The target is a MarR family DNA-binding transcriptional regulator from Microlunatus sagamiharensis, possibly a single domain of it: MRASSEQVGDDGGTAGLDPLRLDEQLCFALYSASNAVIRTYRPLLGALGLTYPQYIVLMALWERDDLTVTELAARLDLPVHGLSPILDRLSRERLLERKPDPQDGRLRRLTLTDAGRALEQQAARAQAQVVEHSRFDAVRIERLRDELHVLTSQLQDPQEGPPPGDR

The starting design is an 86-residue minibinder: GVTVEMVKKAIQNEKFKKFSKEQASLFNLEEDDPEYAVYVKLVAEYILRKIADSKSPEEARKLLKEVFGDYADDLDEVIEEYFEEQ

The two are predicted to dock like this:
Amino acid sequence: MRASSEQVGDDGGTAGLDPLRLDEQLCFALYSASNAVIRTYRPLLGALGLTYPQYIVLMALWERDDLTVTELAARLDLPVHGLSPILDRLSRERLLERKPDPQDGRLRRLTLTDAGRALEQQAARAQAQVVEHSRFDAVRIERLRDELHVLTSQLQDPQEGPPPGDR
Amino acid sequence: GVTVEMVKKAIQNEKFKKFSKEQASLFNLEEDDPEYAVYVKLVAEYILRKIADSKSPEEARKLLKEVFGDYADDLDEVIEEYFEEQ
């Protein structure tokens, strides 16, 4: 039985509070956009033999090769244990190598193979196709990315609040 | 080695499903995402290779605990099933 949208009593709140609607919620917009972006990447990365998690691992190494597993985890904001199966798969596919650190044999360093490095150009074409599909120009993409970075930084920093006495 | 049948069996284990869901959440992969099954297979293959490289259930638990910490407690059944079938 479908209930009518009748409310019990008055709304109880202030007249200035709007009802929560999905189309007006930042959290839902981010959720939807993230899913849409990843789904757009999926067939393009699949043609390269990559999933999206594999892609972000490789992207960190294309940015800076010869990382320890701990440095990679920090760069991606992921726990080390979440990366182990992905790193093993990429190693078995001969896209990267895992070597003991010469200064500390307990640490593992990650280096791209020639095949792993060669994938960067193809992945760059996939990224460009996702941007083209979005129909955003480069300025709009950069602005959106920068706004999301700022949002993330502020939500992760418990010491950041509005400056006292100013805006 | 690790066979397709071993992977299929591990993936159907209920504690392994719980483990896999926790690991997939690190990448915002939900069960209805097409990449979820791909990721779960990747994780299962990794775990089964660690088990297969081990000489005993005790060694396998130690190795997987070193990687996954307390999450590895959910892998005991997959470990035991492997060694019972060997």

The site is mostly helical. It offers nonpolar surface at Pro53, Ile56, Leu78, Pro79, Pro85 and Ile86, polar groups at Thr51, Gln54, His81 and Ser84, and charges at Arg42, Asp88, Arg89 and Arg92. Nothing here has been tested at the bench: all structures and effects on binding come from computation. Each round mutates the template, the best design so far, and is compared with it.

## Round 1: positions 45 and 68

What happens when the binder's Glu45 goes to Met and Phe68 to Ile? The pair is predicted to destabilize the complex greatly. Glu45, on helix 3, forms a salt bridge with the target's Arg89, which uncharged Met hardly reaches. On helix 4, the smaller Ile keeps Phe68's contact with target His81 but loses Pro85. Either loss could matter, and the template stays.

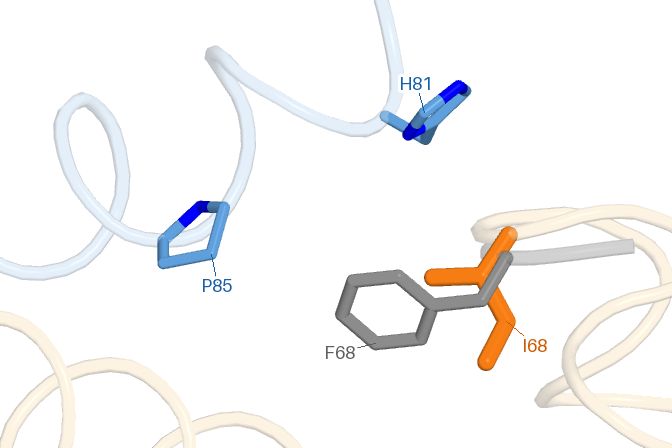
Phe68 to Ile beside target His81 and Pro85, with the old side chain gray, the new one orange and target residues blue. Dashes in these pictures mark polar contacts in a single prediction; the text goes by what most predictions agree on, which may be fewer bonds.

## Round 2: positions 46 and 68

How does the binder fare with Tyr46 to Lys and Phe68 to Ser? A large destabilization is predicted, and both are discarded. Tyr46, on helix 3, lies against the target's Ser84, Pro85 and Asp88, while Phe68 covers His81 and Pro85. The variant cannot be placed reliably, perhaps because two rings around Pro85 disappear together.

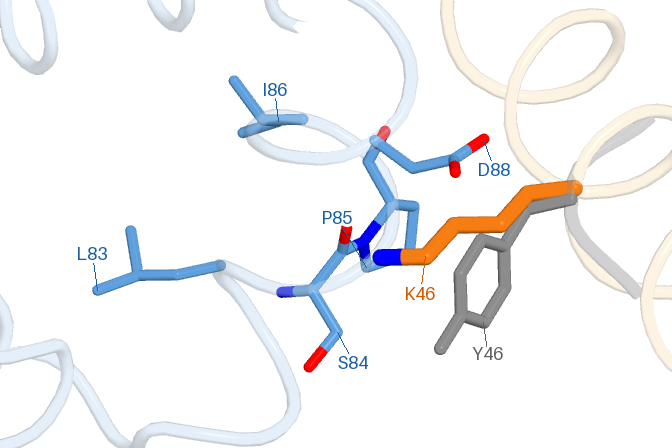
Tyr46 to Lys, overlaid on the template's pose, near target Ser84, Pro85 and Asp88.

## Round 3: positions 42, 68 and 71

What about Leu42 to Trp, Phe68 to Tyr and Tyr71 to Phe? Together they are predicted to stabilize the complex, and all three enter the template. On helix 3, Leu42 touches the target's Pro85 and Arg89; the larger Trp leaves Pro85, keeps Arg89 and reaches Thr51 and Gln54. Tyr68 also gives up Pro85, though it and Phe71, on helix 5, still meet His81.

Elsewhere, binder Tyr39 gains a hydrogen bond to the backbone of target Gly82, and binder Val67 reaches His81. Against that, binder Glu45 loses its salt bridge and Lys41 approaches the like-charged Arg89. The tryptophan's broader reach may help, but no single mutation can be credited.

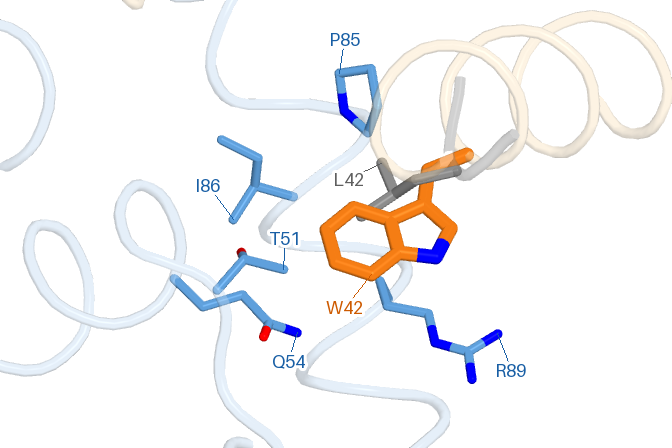
Leu42 to Trp among target Thr51, Gln54, Pro85 and Arg89.

## Round 4: positions 26 and 71

What follows from Leu26 to Gln with Phe71 to Tyr? These mutations are predicted to destabilize the complex severely, so neither is kept. Gln26, on helix 2, rests on the target's Pro79 as Leu did, and position 71 still meets His81. The contacts do not explain the drop, although a polar amide may suit the proline ring less well than leucine.

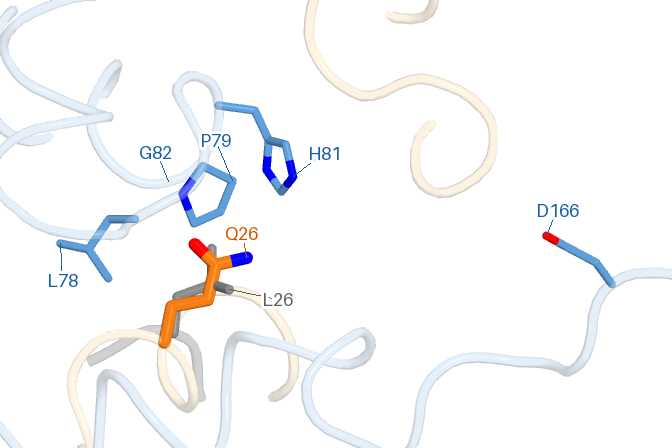
Leu26 to Gln near target Leu78, Pro79 and His81.

## Round 5: position 67

What does Val67 to Gln do? Predicted stability is essentially unchanged, and Val stays. This helix 4 position trades packing against the target's His81 for a hydrogen bond to Ser84, apparently an even exchange.

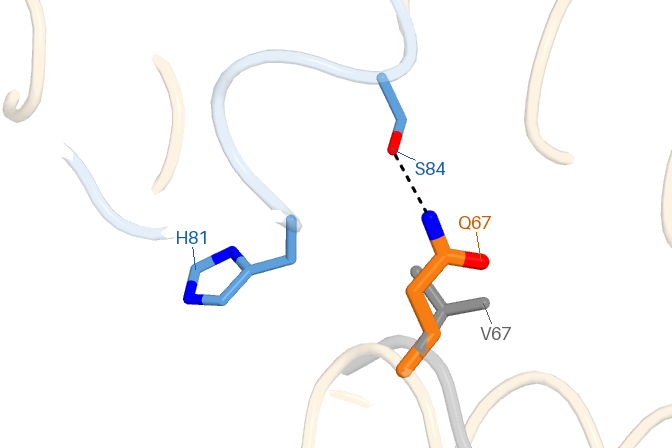
Val67 to Gln with target His81 and Ser84.

## Round 6: position 35

How does the complex respond to Glu35 to Met? It is predicted to be far less stable, and the mutation is dropped. At the start of helix 3, binder Glu35 lies against the target's Arg42 and Thr51, forms a salt bridge with Arg42 and hydrogen-bonds to the Tyr52 backbone. Met offers neither charge nor comparable hydrogen bonding, which may be why no dependable pose emerges.

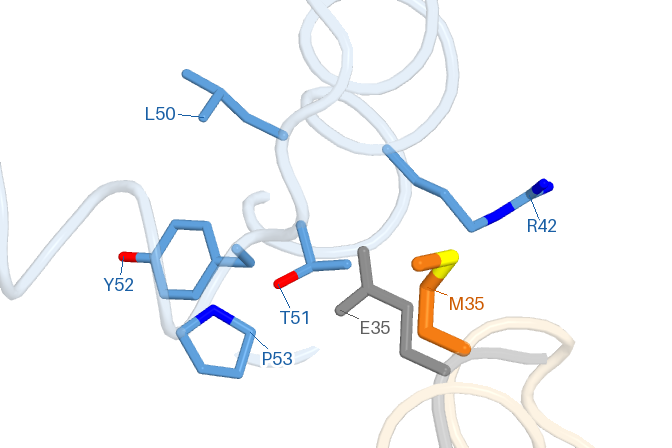
Glu35 to Met near target Arg42, Thr51 and Tyr52.

## Round 7: position 35

And Glu35 to Gln? This is also predicted to destabilize the complex sharply, so Glu remains. Gln has nearly the same shape and still touches the target's Arg42 and Thr51, but the salt bridge and backbone hydrogen bond are gone. Taken with Met, this suggests that the position needs the carboxylate itself.

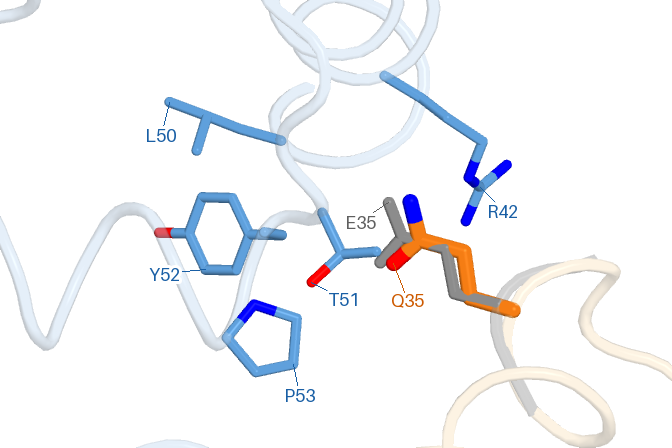
Glu35 to Gln near target Arg42, Thr51 and Tyr52.

## Round 8: positions 42 and 67

What comes of Trp42 to Glu with Val67 to Glu? The prediction is a more stable complex, and both are carried forward. Binder Glu42 hydrogen-bonds to the target's Gln54 and lies against Pro85 and Arg89, while binder Val38 picks up the Thr51 contact that Trp had. Glu67 keeps Val's contact with His81 and adds a hydrogen bond to Ser84.

Extra negative charge plausibly suits this arginine-rich surface. Gln67 reached Ser84 without benefit, so that bond alone is an unlikely explanation, and the two mutations' shares remain unknown.

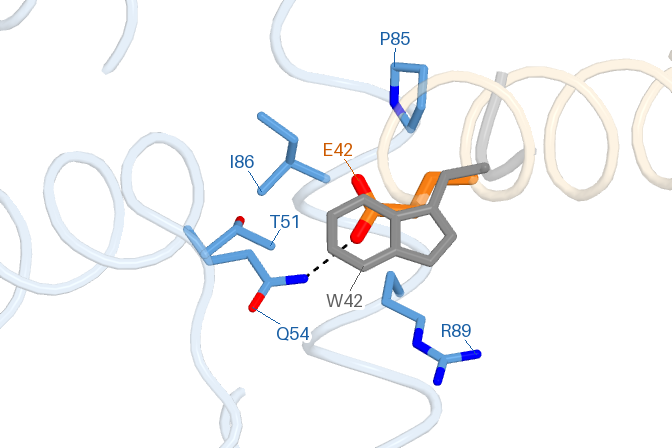
Trp42 to Glu among target Thr51, Gln54, Pro85 and Arg89.

## Round 9: position 33

What is the effect of Asp33 to Tyr? It is predicted to stabilize the complex and joins the template. In the loop before helix 3, Asp forms a salt bridge with the target's Arg42. Tyr instead hydrogen-bonds to target Asn35 and Arg39 and packs against Asn35 and Ile38.

Nearby, binder Leu29 reaches target Pro53, binder Glu30 hydrogen-bonds to target Tyr31, and binder Phe27 adds target Leu83. Binder Glu35 loses its bond to the Tyr52 backbone, which suggests that its charge matters more. The gain may come from the loop settling differently rather than from tyrosine's own bonds.

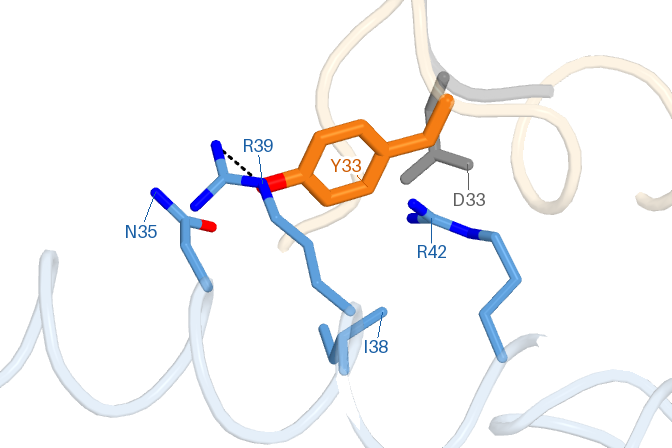
Asp33 to Tyr with target Asn35, Ile38, Arg39 and Arg42.

## Round 10: positions 27, 46 and 68

What if Phe27 goes to Met, Tyr46 to Ser and Tyr68 to Asn? The trio is predicted to destabilize the complex and is set aside. On helix 2, Phe27 fills a nonpolar patch formed by the target's Pro53, Ile56, Leu78, Gly82, Leu83 and Ile86; Met loses Pro53, Ile56 and Ile86. Ser46 hydrogen-bonds to target Asp88 but leaves Ser84, and Asn68 only grazes His81. Binder Leu29 and Glu30 also lose their contacts. New ones elsewhere apparently cannot repay the removal of three rings.

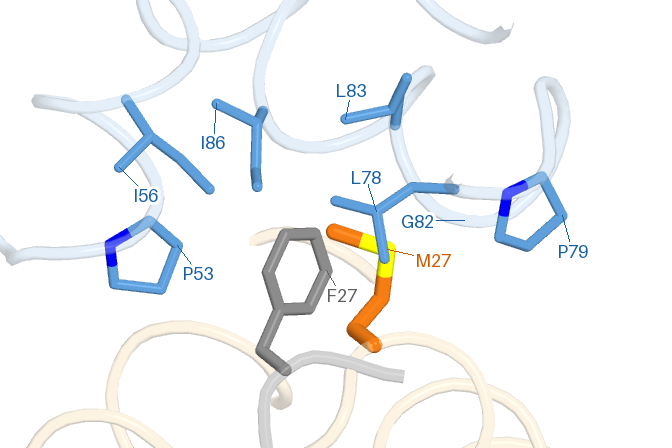
Phe27 to Met among target Pro53, Ile56, Leu78, Leu83 and Ile86.

## Round 11: position 49

Where does Arg49 to Met leave the complex? Its predicted stability is about the same, and Arg is retained. On helix 3, Arg49 forms a salt bridge with the target's Asp88 but also sits against the positive Arg92. Met scarcely meets either, so losing an attraction and a repulsion may roughly cancel out.

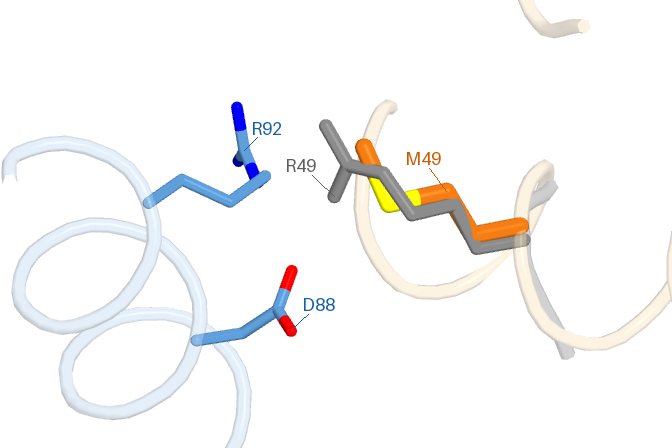
Arg49 to Met beside target Asp88 and Arg92.

## Round 12: position 27

How does Phe27 to Glu play out? A major destabilization is predicted, leaving the template as it is. No reliable pose is found. Replacing the ring with a carboxylate would bury a charge among the target's Ile56, Leu78, Leu83 and Ile86, which is probably costly.

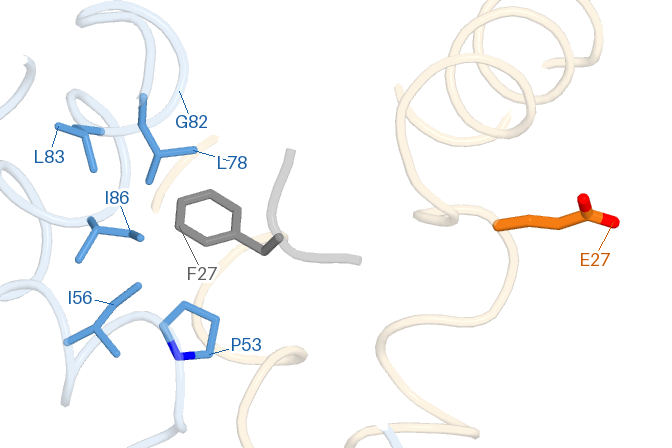
Phe27 to Glu, overlaid on the template's pose, among target Ile56, Leu78, Leu83 and Ile86.

## Round 13: positions 34, 38 and 42

What do Pro34 to Ser, Val38 to Ile and Glu42 to Ser do? These helix 3 mutations are predicted to destabilize the complex heavily, and none is adopted. Ser34 nearly loses Pro's contact with target Arg42, while binder Ile38 touches target Thr51 just as Val did. Ser42 hydrogen-bonds to target Arg89 but gives up Gln54 and Pro85. Binder Tyr33 also lets go of target Asn35. The short serines may leave too little contact, though the blame cannot be divided.

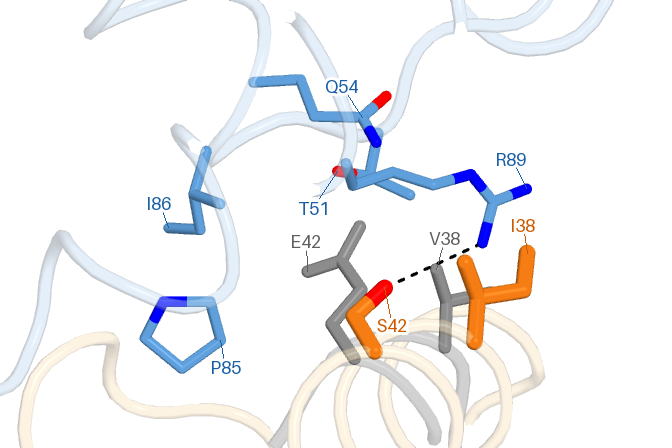
Glu42 to Ser and Val38 to Ile near target Thr51, Gln54, Pro85 and Arg89.

## Round 14: position 33

What changes with Tyr33 to Ile? Stability is predicted to hold about level, and Tyr stays. Ile loses the contacts with target Asn35, Ile38 and Arg39 and only brushes Arg42. Tyrosine's hydrogen bonds therefore look dispensable. The earlier gain may reflect replacing Asp with a larger, uncharged residue, though the contacts do not settle this.

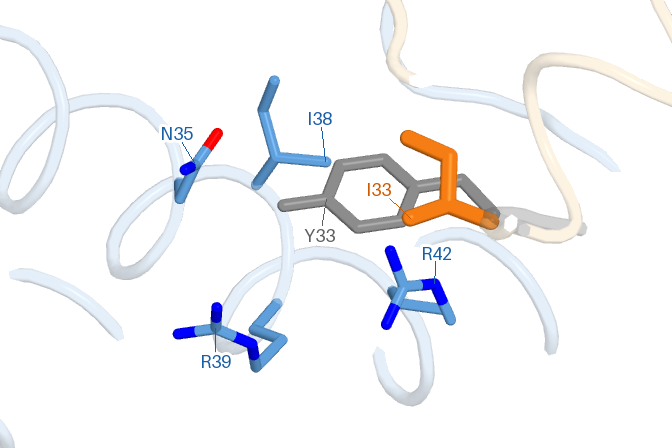
Tyr33 to Ile with target Asn35, Ile38, Arg39 and Arg42.

## Round 15: positions 27 and 67

What results from Phe27 to Lys with Glu67 to Gln? The pair is predicted to destabilize the complex drastically and is not kept. Without a trustworthy pose, the new contacts are unknown. Gln67 was tolerated in an earlier template, so the likelier cause is Lys27, which again puts a charge into the target's nonpolar patch.

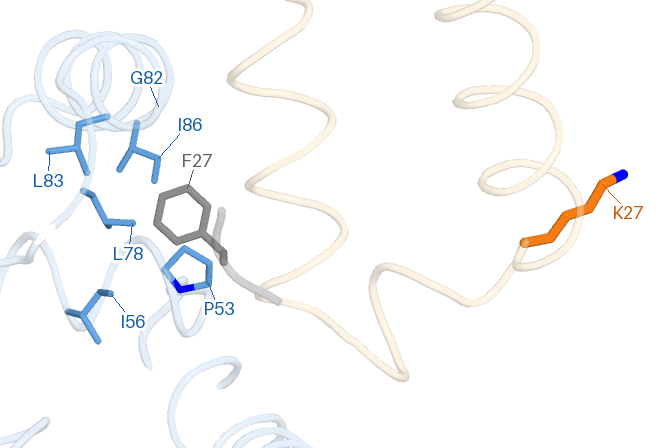
Phe27 to Lys, overlaid on the template's pose, among target Ile56, Leu78, Leu83 and Ile86.

## What this target wants

The best design is the template from round 9: GVTVEMVKKAIQNEKFKKFSKEQASLFNLEEDYPEYAVYVKEVAEYILRKIADSKSPEEARKLLKEEYGDFADDLDEVIEEYFEEQ

It differs from the start by Asp33 to Tyr, Leu42 to Glu, Val67 to Glu, Phe68 to Tyr and Tyr71 to Phe. Its complex is predicted to be far more stable, with a confidently modelled interface.

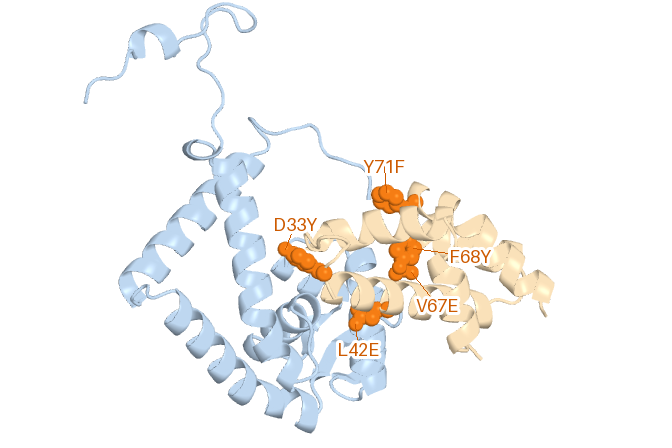
The final complex, with the target pale blue, the binder pale orange and side chains that differ from the start as orange spheres.

The predictions most clearly favor two binder anchors: Phe27 in the nonpolar patch around target Ile56, Leu78 and Ile86, and negatively charged Glu35 against target Arg42. On evidence from combined mutations, they also favor aromatic rings at 46 and 68, facing target Pro85 and His81, Leu26 against Pro79, and glutamates at 42 and 67, reaching Gln54 and Ser84. Binder Glu45 pairs with target Arg89 in the final model, though its own worth is untested. Position 33 does better with Tyr or Ile than with Asp, and 49 accepts Arg or Met.

The predictions argue against placing a charge at 27, neutralizing 35, or exchanging several interface rings or other packing residues for small polar ones, even when a new hydrogen bond appears.